The target is gluconokinase, with the sequence: MAGQSIIIMGVSGCGKSSVGAAIANALGAKFIDGDDLHPRANIQKMASGQPLDDNDRAPWLERLNDAAYSLRHKNEVGLIVCSSLKRRYRDRLRQDNPEMLFLYMKGSFDVILERLKARAGHFMPTDLLKSQFEALEEPAANETDVVSIDIDGDFDEVVARGLAALRNAGVVSRR

The starting design is a 79-residue minibinder: RFELIERDPAFDRHDYLLRAILRQVNRAAGRRDLRGLPLQLTDDFEFSLELEPIRGDDYRLRVFDADRGRTYTFRLRRQ

A model of the two together, with the target as the first chain:
Amino acid sequence: MAGQSIIIMGVSGCGKSSVGAAIANALGAKFIDGDDLHPRANIQKMASGQPLDDNDRAPWLERLNDAAYSLRHKNEVGLIVCSSLKRRYRDRLRQDNPEMLFLYMKGSFDVILERLKARAGHFMPTDLLKSQFEALEEPAANETDVVSIDIDGDFDEVVARGLAALRNAGVVSRR
Amino acid sequence: RFELIERDPAFDRHDYLLRAILRQVNRAAGRRDLRGLPLQLTDDFEFSLELEPIRGDDYRLRVFDADRGRTYTFRLRRQ
């Protein structure tokens, strides 16, 4: 069995980290937070309070691409959390990783807003979620390495949908 | 100027993000609206900040982590 990398993608509040961790555990797969792989310059820039631009993202995406490459060539299954909102980010991640899958945790603005309100009360800043949806380039029909799940449901339902979608796409449990 | 005096023990994000958060609070310290202050560093690092007085020079900083859907609470002191 060859190795398999899976990118867990979606907008803020869709459950990438929590659902992704539960899916990785169920598969016996490695779980990698993509944010752990920022180069030193990005960490310094963010620590100063400055947002990253695409020039800053490029070396970070390279590191995520390398992590996925390593999983394949180590004969391991791994899930990597990365929002991957734009097509060009997804293209950089898939470059030279032909077996990579993306799990798109798809939810409407209203579904995600209601989830965030339920957890944050009236503290939720709607503008942050709007900016996420404005940035999002939905996976295109020709991105055949993307499997989508609907996140409208409770935690266990969404985890089960993600597991089923990955298994249907050929991902084999490593326990 | 605000200094951290008590961190939320449940805060499980990178410590450099806390530095960014404190820097954002201090940049906004002279403003009237310290509720819902945004901090967007990446698509995965988005926060909303709220600072309110407790007593004297002590303040409660609430940080909503939009990506994780969690709120953290810190205590700050105005110097």

At the site, the binder's first helix lies against target residues Ile43 to Gly49, and its second strand makes a backbone hydrogen bond with target Leu52. Its third and fourth strands meet a largely nonpolar surface that includes target Leu116, Phe123 and Pro125, while its loops approach target Lys16, Asp33, Asp35 and Asp36. All structures and outcomes described here are computed predictions rather than measurements. Each round mutates the best design so far, called the current lead.

In the first round, R19T/A20S is predicted to be neutral for binding. On the binder's helix, Thr19 rests against target Ala47, which Arg19 only grazes. Ser20 keeps the alanine's contact with Ala47 and adds a hydrogen bond to the backbone of target Met46. That bond may only repay the cost of taking a hydroxyl out of water. The starting design remains the current lead.

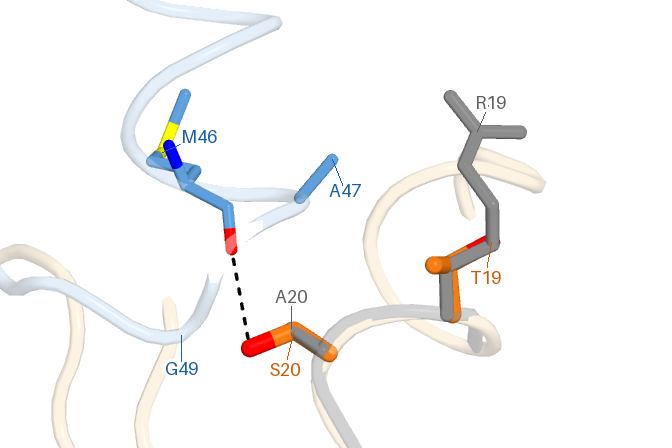
R19T/A20S beside target Met46, Ala47 and Gly49, with old side chains in gray, new ones in orange and target residues in blue. Dashes in these pictures mark polar contacts in a single prediction; the text counts only contacts that most of the models share.

The G69Q variant is expected to keep the affinity of the current lead. Gly69, on the binder's fifth strand, scarcely reaches target Leu116 and Arg119. Glutamine lies against both and also meets target Gly13, hydrogen bonding to its backbone. Immobilizing a flexible side chain may offset these additions, and the mutation is not kept.

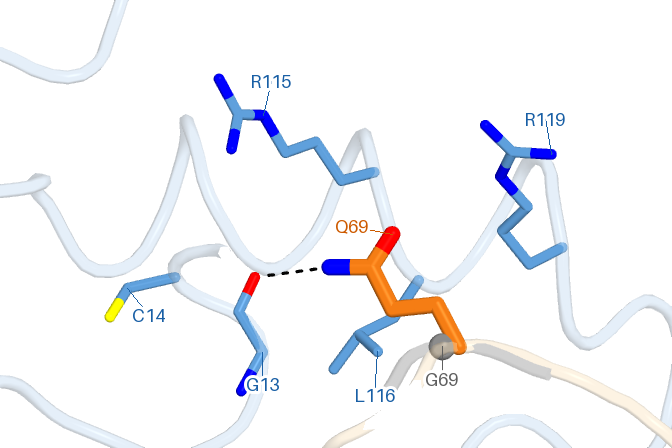
G69Q with target Gly13, Leu116 and Arg119.

For F64I, the prediction is worse binding. Phe64, on the binder's fourth strand, spreads across target Leu116, Ala120, Phe123, Met124 and Pro125, whereas isoleucine reaches only Pro125. Binder His14 also loses its hold on target Asp36, and binder Glu50 leaves Phe123. A broad ring probably covers this nonpolar patch in a way that a short, branched side chain cannot. Phe64 stays.

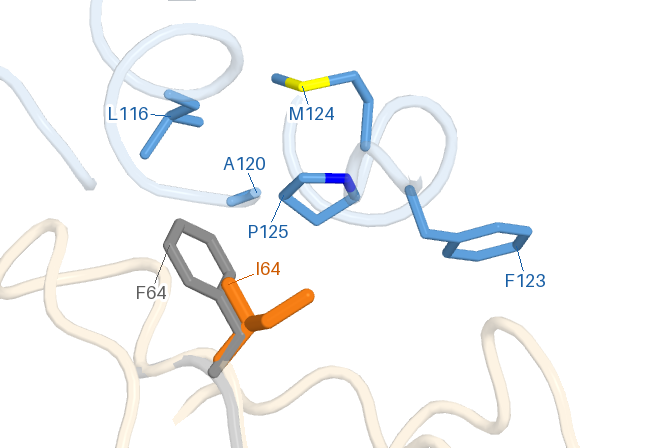
F64I with target Leu116, Ala120, Phe123, Met124 and Pro125.

With E50Q, computed binding comes out about equal to that of the current lead. Glutamate and glutamine both lean on target Phe123 from the binder's third strand, so the charge appears dispensable. Packing of binder His14 against target Asp36 and of binder Arg62 against Phe123 lapses without evident cost. The lead is unchanged.

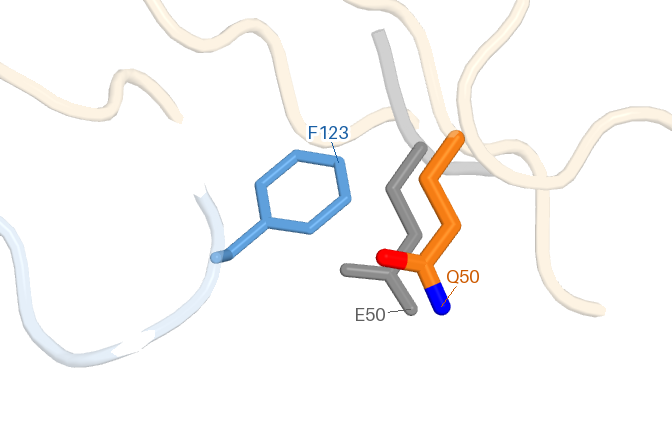
E50Q beside target Phe123.

Predicted binding after E50V is on par with that of the current lead. Valine preserves the contact with target Phe123, but offering that ring a purely nonpolar partner brings no advantage. The binder keeps Glu50.

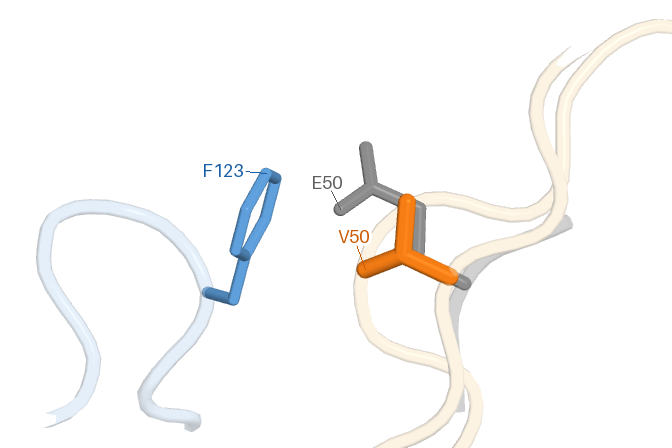
E50V beside target Phe123.

The modelled outcome of E3R is no real change in binding. Neither glutamate nor arginine makes a lasting target contact from this position on the binder's first strand, which probably explains why even a charge reversal goes unnoticed. It is not carried forward.

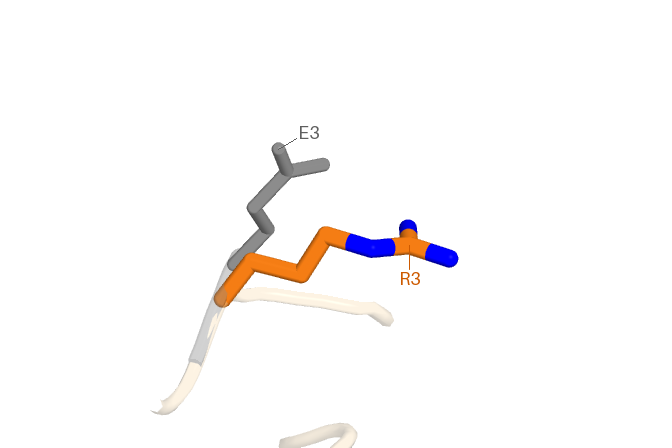
E3R, with no target residue near enough to be drawn.

L41P is predicted to be strongly unfavorable for binding. Leu41, on the binder's second strand, nestles against target Met46, Gly49 and Gln50 while its backbone bonds to that of target Leu52. Proline retains the backbone bond and the Met46 contact but gives up Gly49 and Gln50. Lost packing is a likely cause, perhaps compounded by the strain that proline's ring puts on a strand. Leu41 is retained.

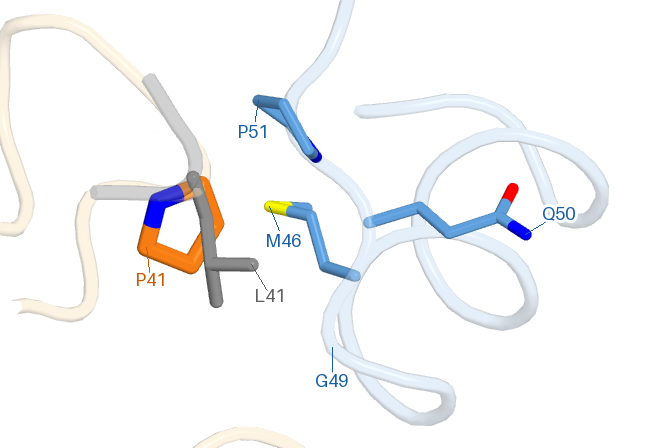
L41P with target Met46, Gly49, Gln50 and Pro51.

The H14D variant is expected to match the current lead in affinity. In a binder loop, His14 touches and hydrogen bonds to target Asp36, and aspartate replaces this with two negative charges close together. The contacts do not explain why that is tolerated, although water may screen the repulsion. The lead keeps His14.

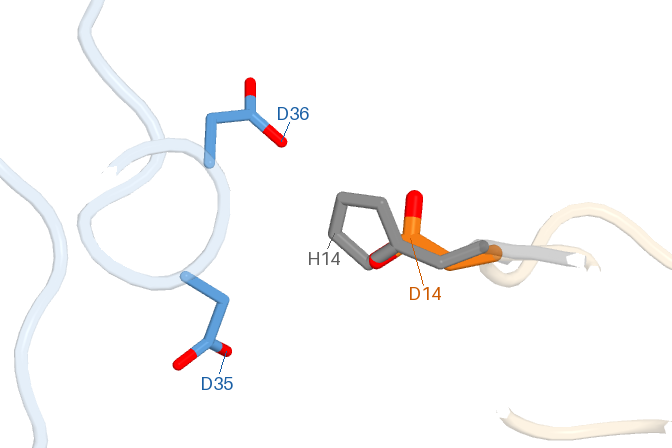
H14D near target Asp35 and Asp36.

For L39Q, the computed verdict is far worse binding. Leu39, on the binder's second strand, only brushes target Gly49, while glutamine lies against target Leu128. Other contacts shift as well: binder Gln24 gains a hydrogen bond to the backbone of Gly49, but binder Arg23 loses its bond to target Ser48, and binder Phe45 leaves target Asp35 and Met46. Such scattered changes suggest that Leu39 supports the binder's shape or seating despite having little direct contact. The mutation is discarded.

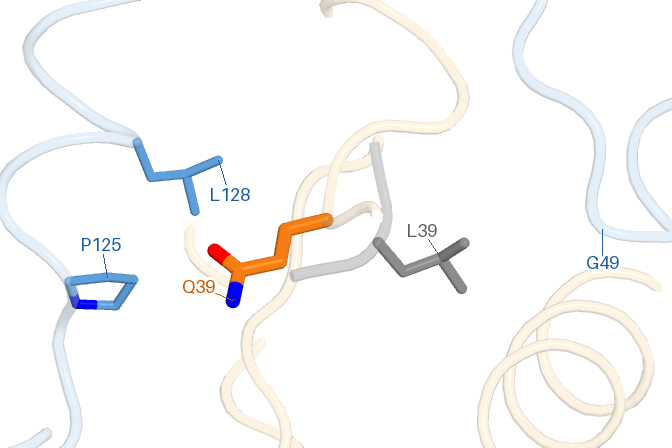
L39Q with target Gly49, Pro125 and Leu128.

With A20E/D44N, predicted binding comes out far weaker than for the current lead. In the lead, binder Ala20 sits against target Ala47, and the binder's loop residue Asp44 hydrogen bonds to target Ser83 near the like charge of target Asp35. The variant cannot be placed reliably on the target, so its contacts are unknown. Glutamate may crowd the helix contact, or asparagine may serve Ser83 poorly, but this round cannot separate the two. Neither is kept.

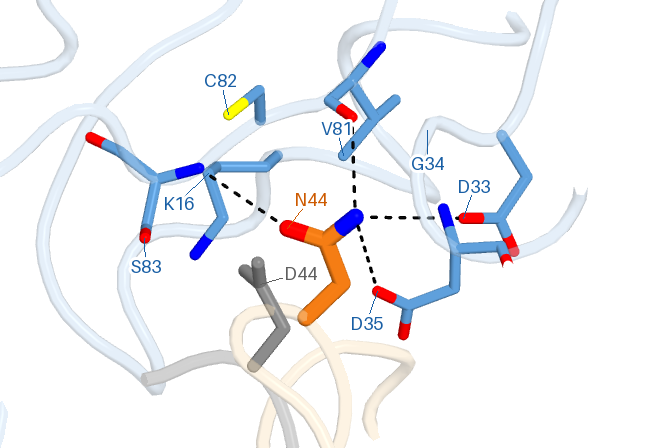
D44N with target Lys16, Asp33, Asp35, Cys82 and Ser83.

Modelled binding after A20L/S48A is much worse than that of the current lead. Binder residue 20 moves its contact from target Ala47 to Met46, and binder residue 48, on the third strand, moves from target Pro125 to Phe123. Binder Arg23 loses its hydrogen bond to the backbone of target Ser48, and binder Leu41 parts from target Gly49. A bulky leucine wedged under the helix could explain these losses, though neither mutation is tested alone. The pair is dropped.

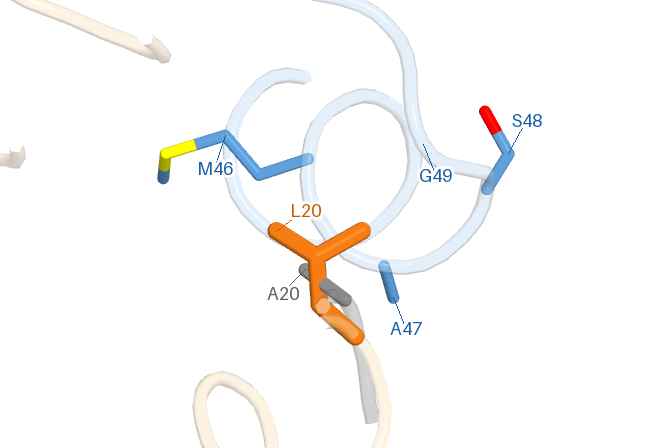
A20L with target Met46, Ala47, Ser48 and Gly49.

The predicted outcome of R13G is essentially unchanged binding. Arg13, in a binder loop, makes only glancing contact with target Asp35, and glycine has no steady partner. Elsewhere, binder Tyr16 and Asp44 settle against target Ala47 and Ser83 respectively, and binder Arg68 gains a salt bridge to Asp35. These adjustments yield no net benefit, so Arg13 stays.

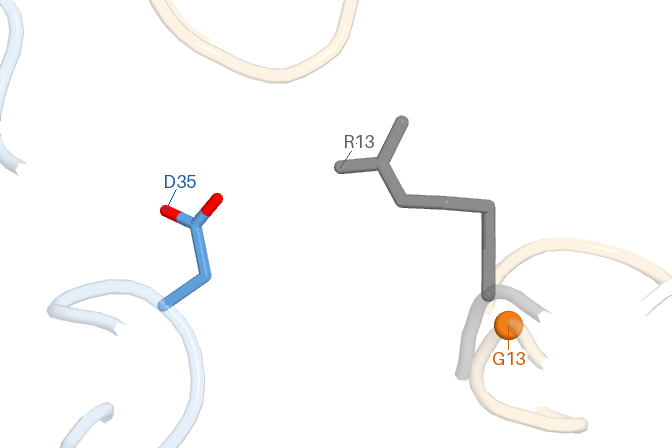
R13G near target Asp35.

E50A is computed to be neutral for binding. Even a methyl group maintains the binder's contact with target Phe123. Together with glutamine and valine, alanine suggests that this position demands little in size or polarity. The starting design is still the current lead.

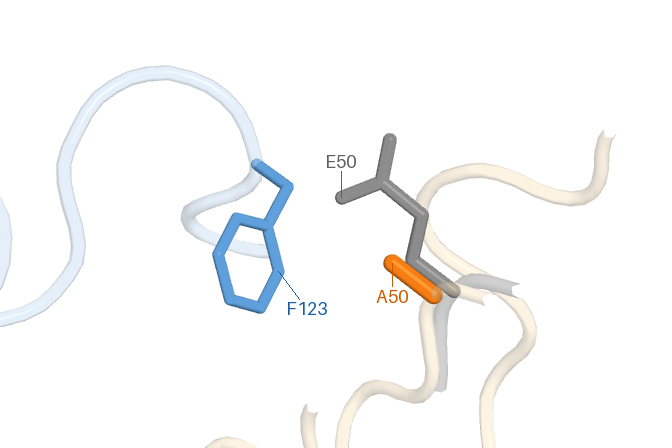
E50A beside target Phe123.

The F45D variant is predicted to gain affinity for the target. Phe45, on the binder's third strand, lies against target Asp35 and Met46. Aspartate surrenders that packing and brings a like charge near Asp35, so its own contacts do not explain the gain. The adjacent binder loop, however, engages target Ser83 more closely, with a new hydrogen bond from the backbone of Asp43 and new packing from Asp44. Removing the large ring may allow this loop to settle. F45D becomes the current lead.

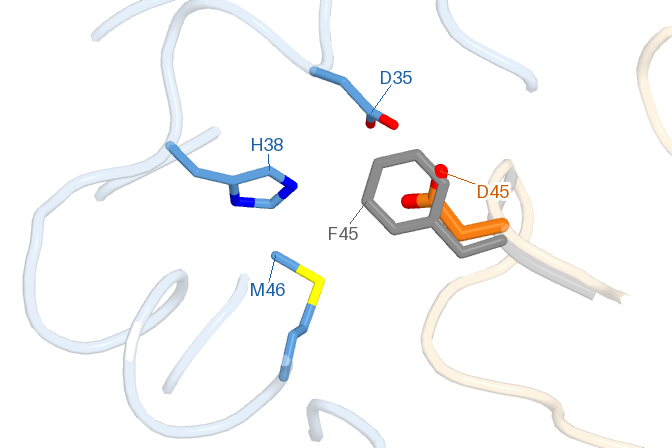
F45D with target Asp35, His38 and Met46.

For Y16F/R19L, the prediction is no difference from the current lead. On the binder's helix, Phe16 covers target Ile43 and Met46 just as tyrosine does, suggesting that the ring matters more than the hydroxyl. Leu19 makes fuller contact with target Ala47 than arginine does. Binder Arg23 loses its bond to target Ser48, while binder Asp44 is no longer close to the charge of target Asp35. Gains and losses may cancel, and the pair is not adopted.

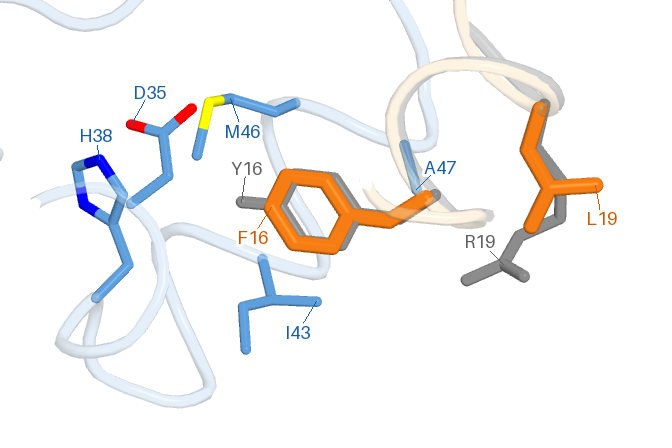
Y16F/R19L with target Ile43, Met46 and Ala47.

With S48A/D67E, modelled binding comes out level with the current lead. Binder residue 48 again trades target Pro125 for Phe123. In the binder's loop, Glu67 preserves the salt bridge that aspartate makes to target Lys16, so either length of acid seems to serve. The tolerance of S48A here points toward A20L as the cause of the earlier loss, without proving it. The lead is unchanged.

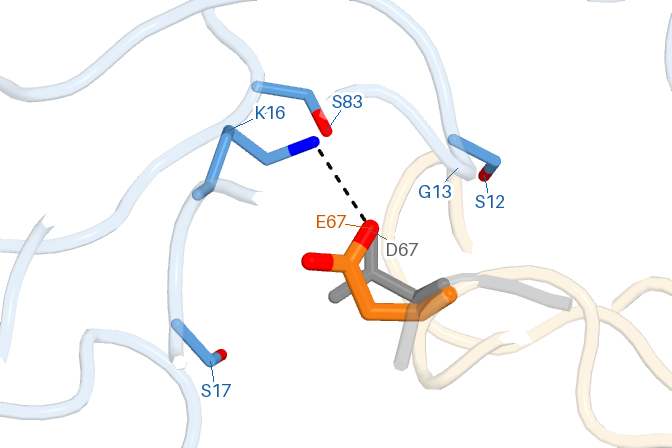
D67E with target Ser12, Gly13, Lys16 and Ser17.

Predicted binding after D45I/E50D is better than that of the current lead. Binder Ile45 removes a negative charge from beside target Asp35 and restores packing against Asp35 and Met46 with less bulk than phenylalanine, although the backbone bond from binder Asp43 to target Ser83 is lost. Binder Asp50 rests on target Phe123, whereas Glu50 in the F45D design only skims target His122. The earlier tolerance at position 50 makes isoleucine the more plausible contributor, but the gain belongs to the pair. Both mutations enter the current lead.

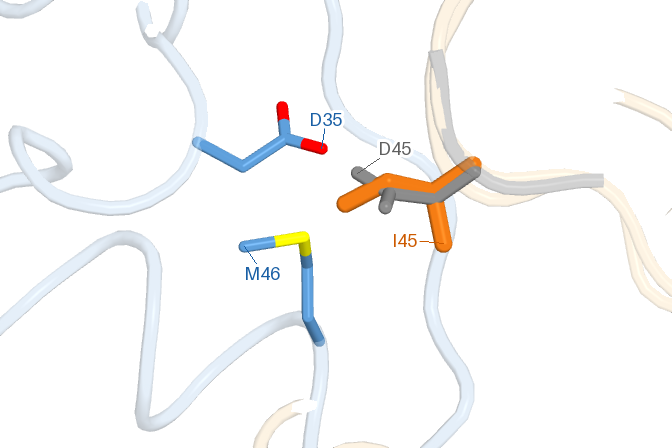
D45I with target Asp35 and Met46.

The computed outcome of R23Y is no appreciable change in binding. On the binder's helix, Arg23 touches target Ser48 and hydrogen bonds to its backbone, while tyrosine lies across target Ser48 and Gly49 without that bond. Binder Ala20 gains a backbone hydrogen bond with target Ala47, and binder Arg27 loses its bond to the backbone of target Ser48. The exchange appears even, and Arg23 stays.

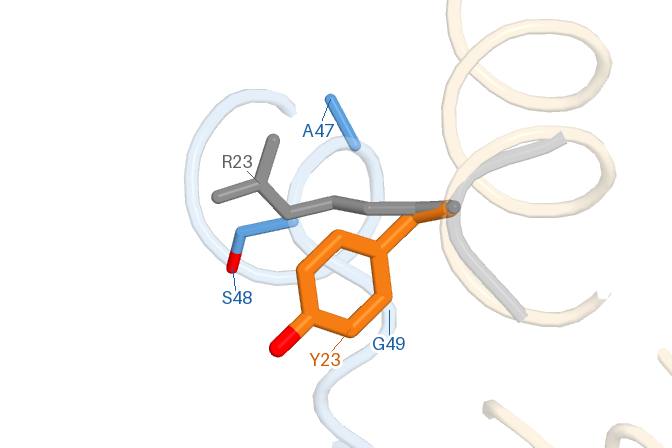
R23Y with target Ala47, Ser48 and Gly49.

The best design overall carries F45I/E50D relative to the starting design and is predicted to bind better than it, with a confidently modelled interface. Its sequence is: RFELIERDPAFDRHDYLLRAILRQVNRAAGRRDLRGLPLQLTDDIEFSLDLEPIRGDDYRLRVFDADRGRTYTFRLRRQ

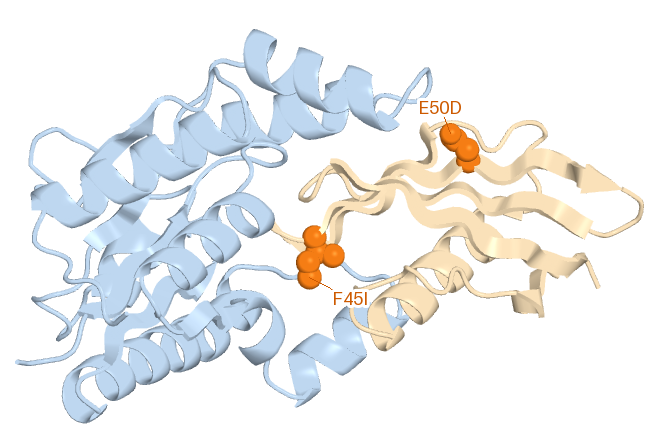
The whole final complex, with the target in pale blue, the binder in pale orange and the side chains of F45I/E50D as orange spheres.

Against gluconokinase, the predictions favor a binder with well-fitted nonpolar side chains. The clearest cases are an aromatic ring at position 64, over target Leu116, Ala120 and Pro125, and leucine at 41, against target Met46, Gly49 and Gln50. Leucine is also favored at 39, probably as structural support. At 45, the better designs have something smaller than phenylalanine, and the best combines isoleucine there with aspartate at 50. On the helix, a small residue at 20 appears to suit target Ala47, and either tyrosine or phenylalanine at 16 covers target Ile43 and Met46.

Around this packing, the favored design keeps hydrogen bonds from binder Asp44 to target Ser83, from binder Gln40 to target Ser131, and from binder Glu46 to target Ser12 and Gln132. Binder Arg13, Asp67 and Arg68 form salt bridges with target Asp35, Lys16 and Asp33 respectively, although none of these polar contacts is shown to be essential. Binder positions 3, 13, 14, 19, 23, 50 and 69 tolerate the substitutions tried, and extra contacts there do not by themselves improve predicted binding. The predictions argue against replacing the ring at 64 with isoleucine, putting proline at 41 or glutamine at 39 and, less certainly, enlarging residue 20 or removing the charge at 44.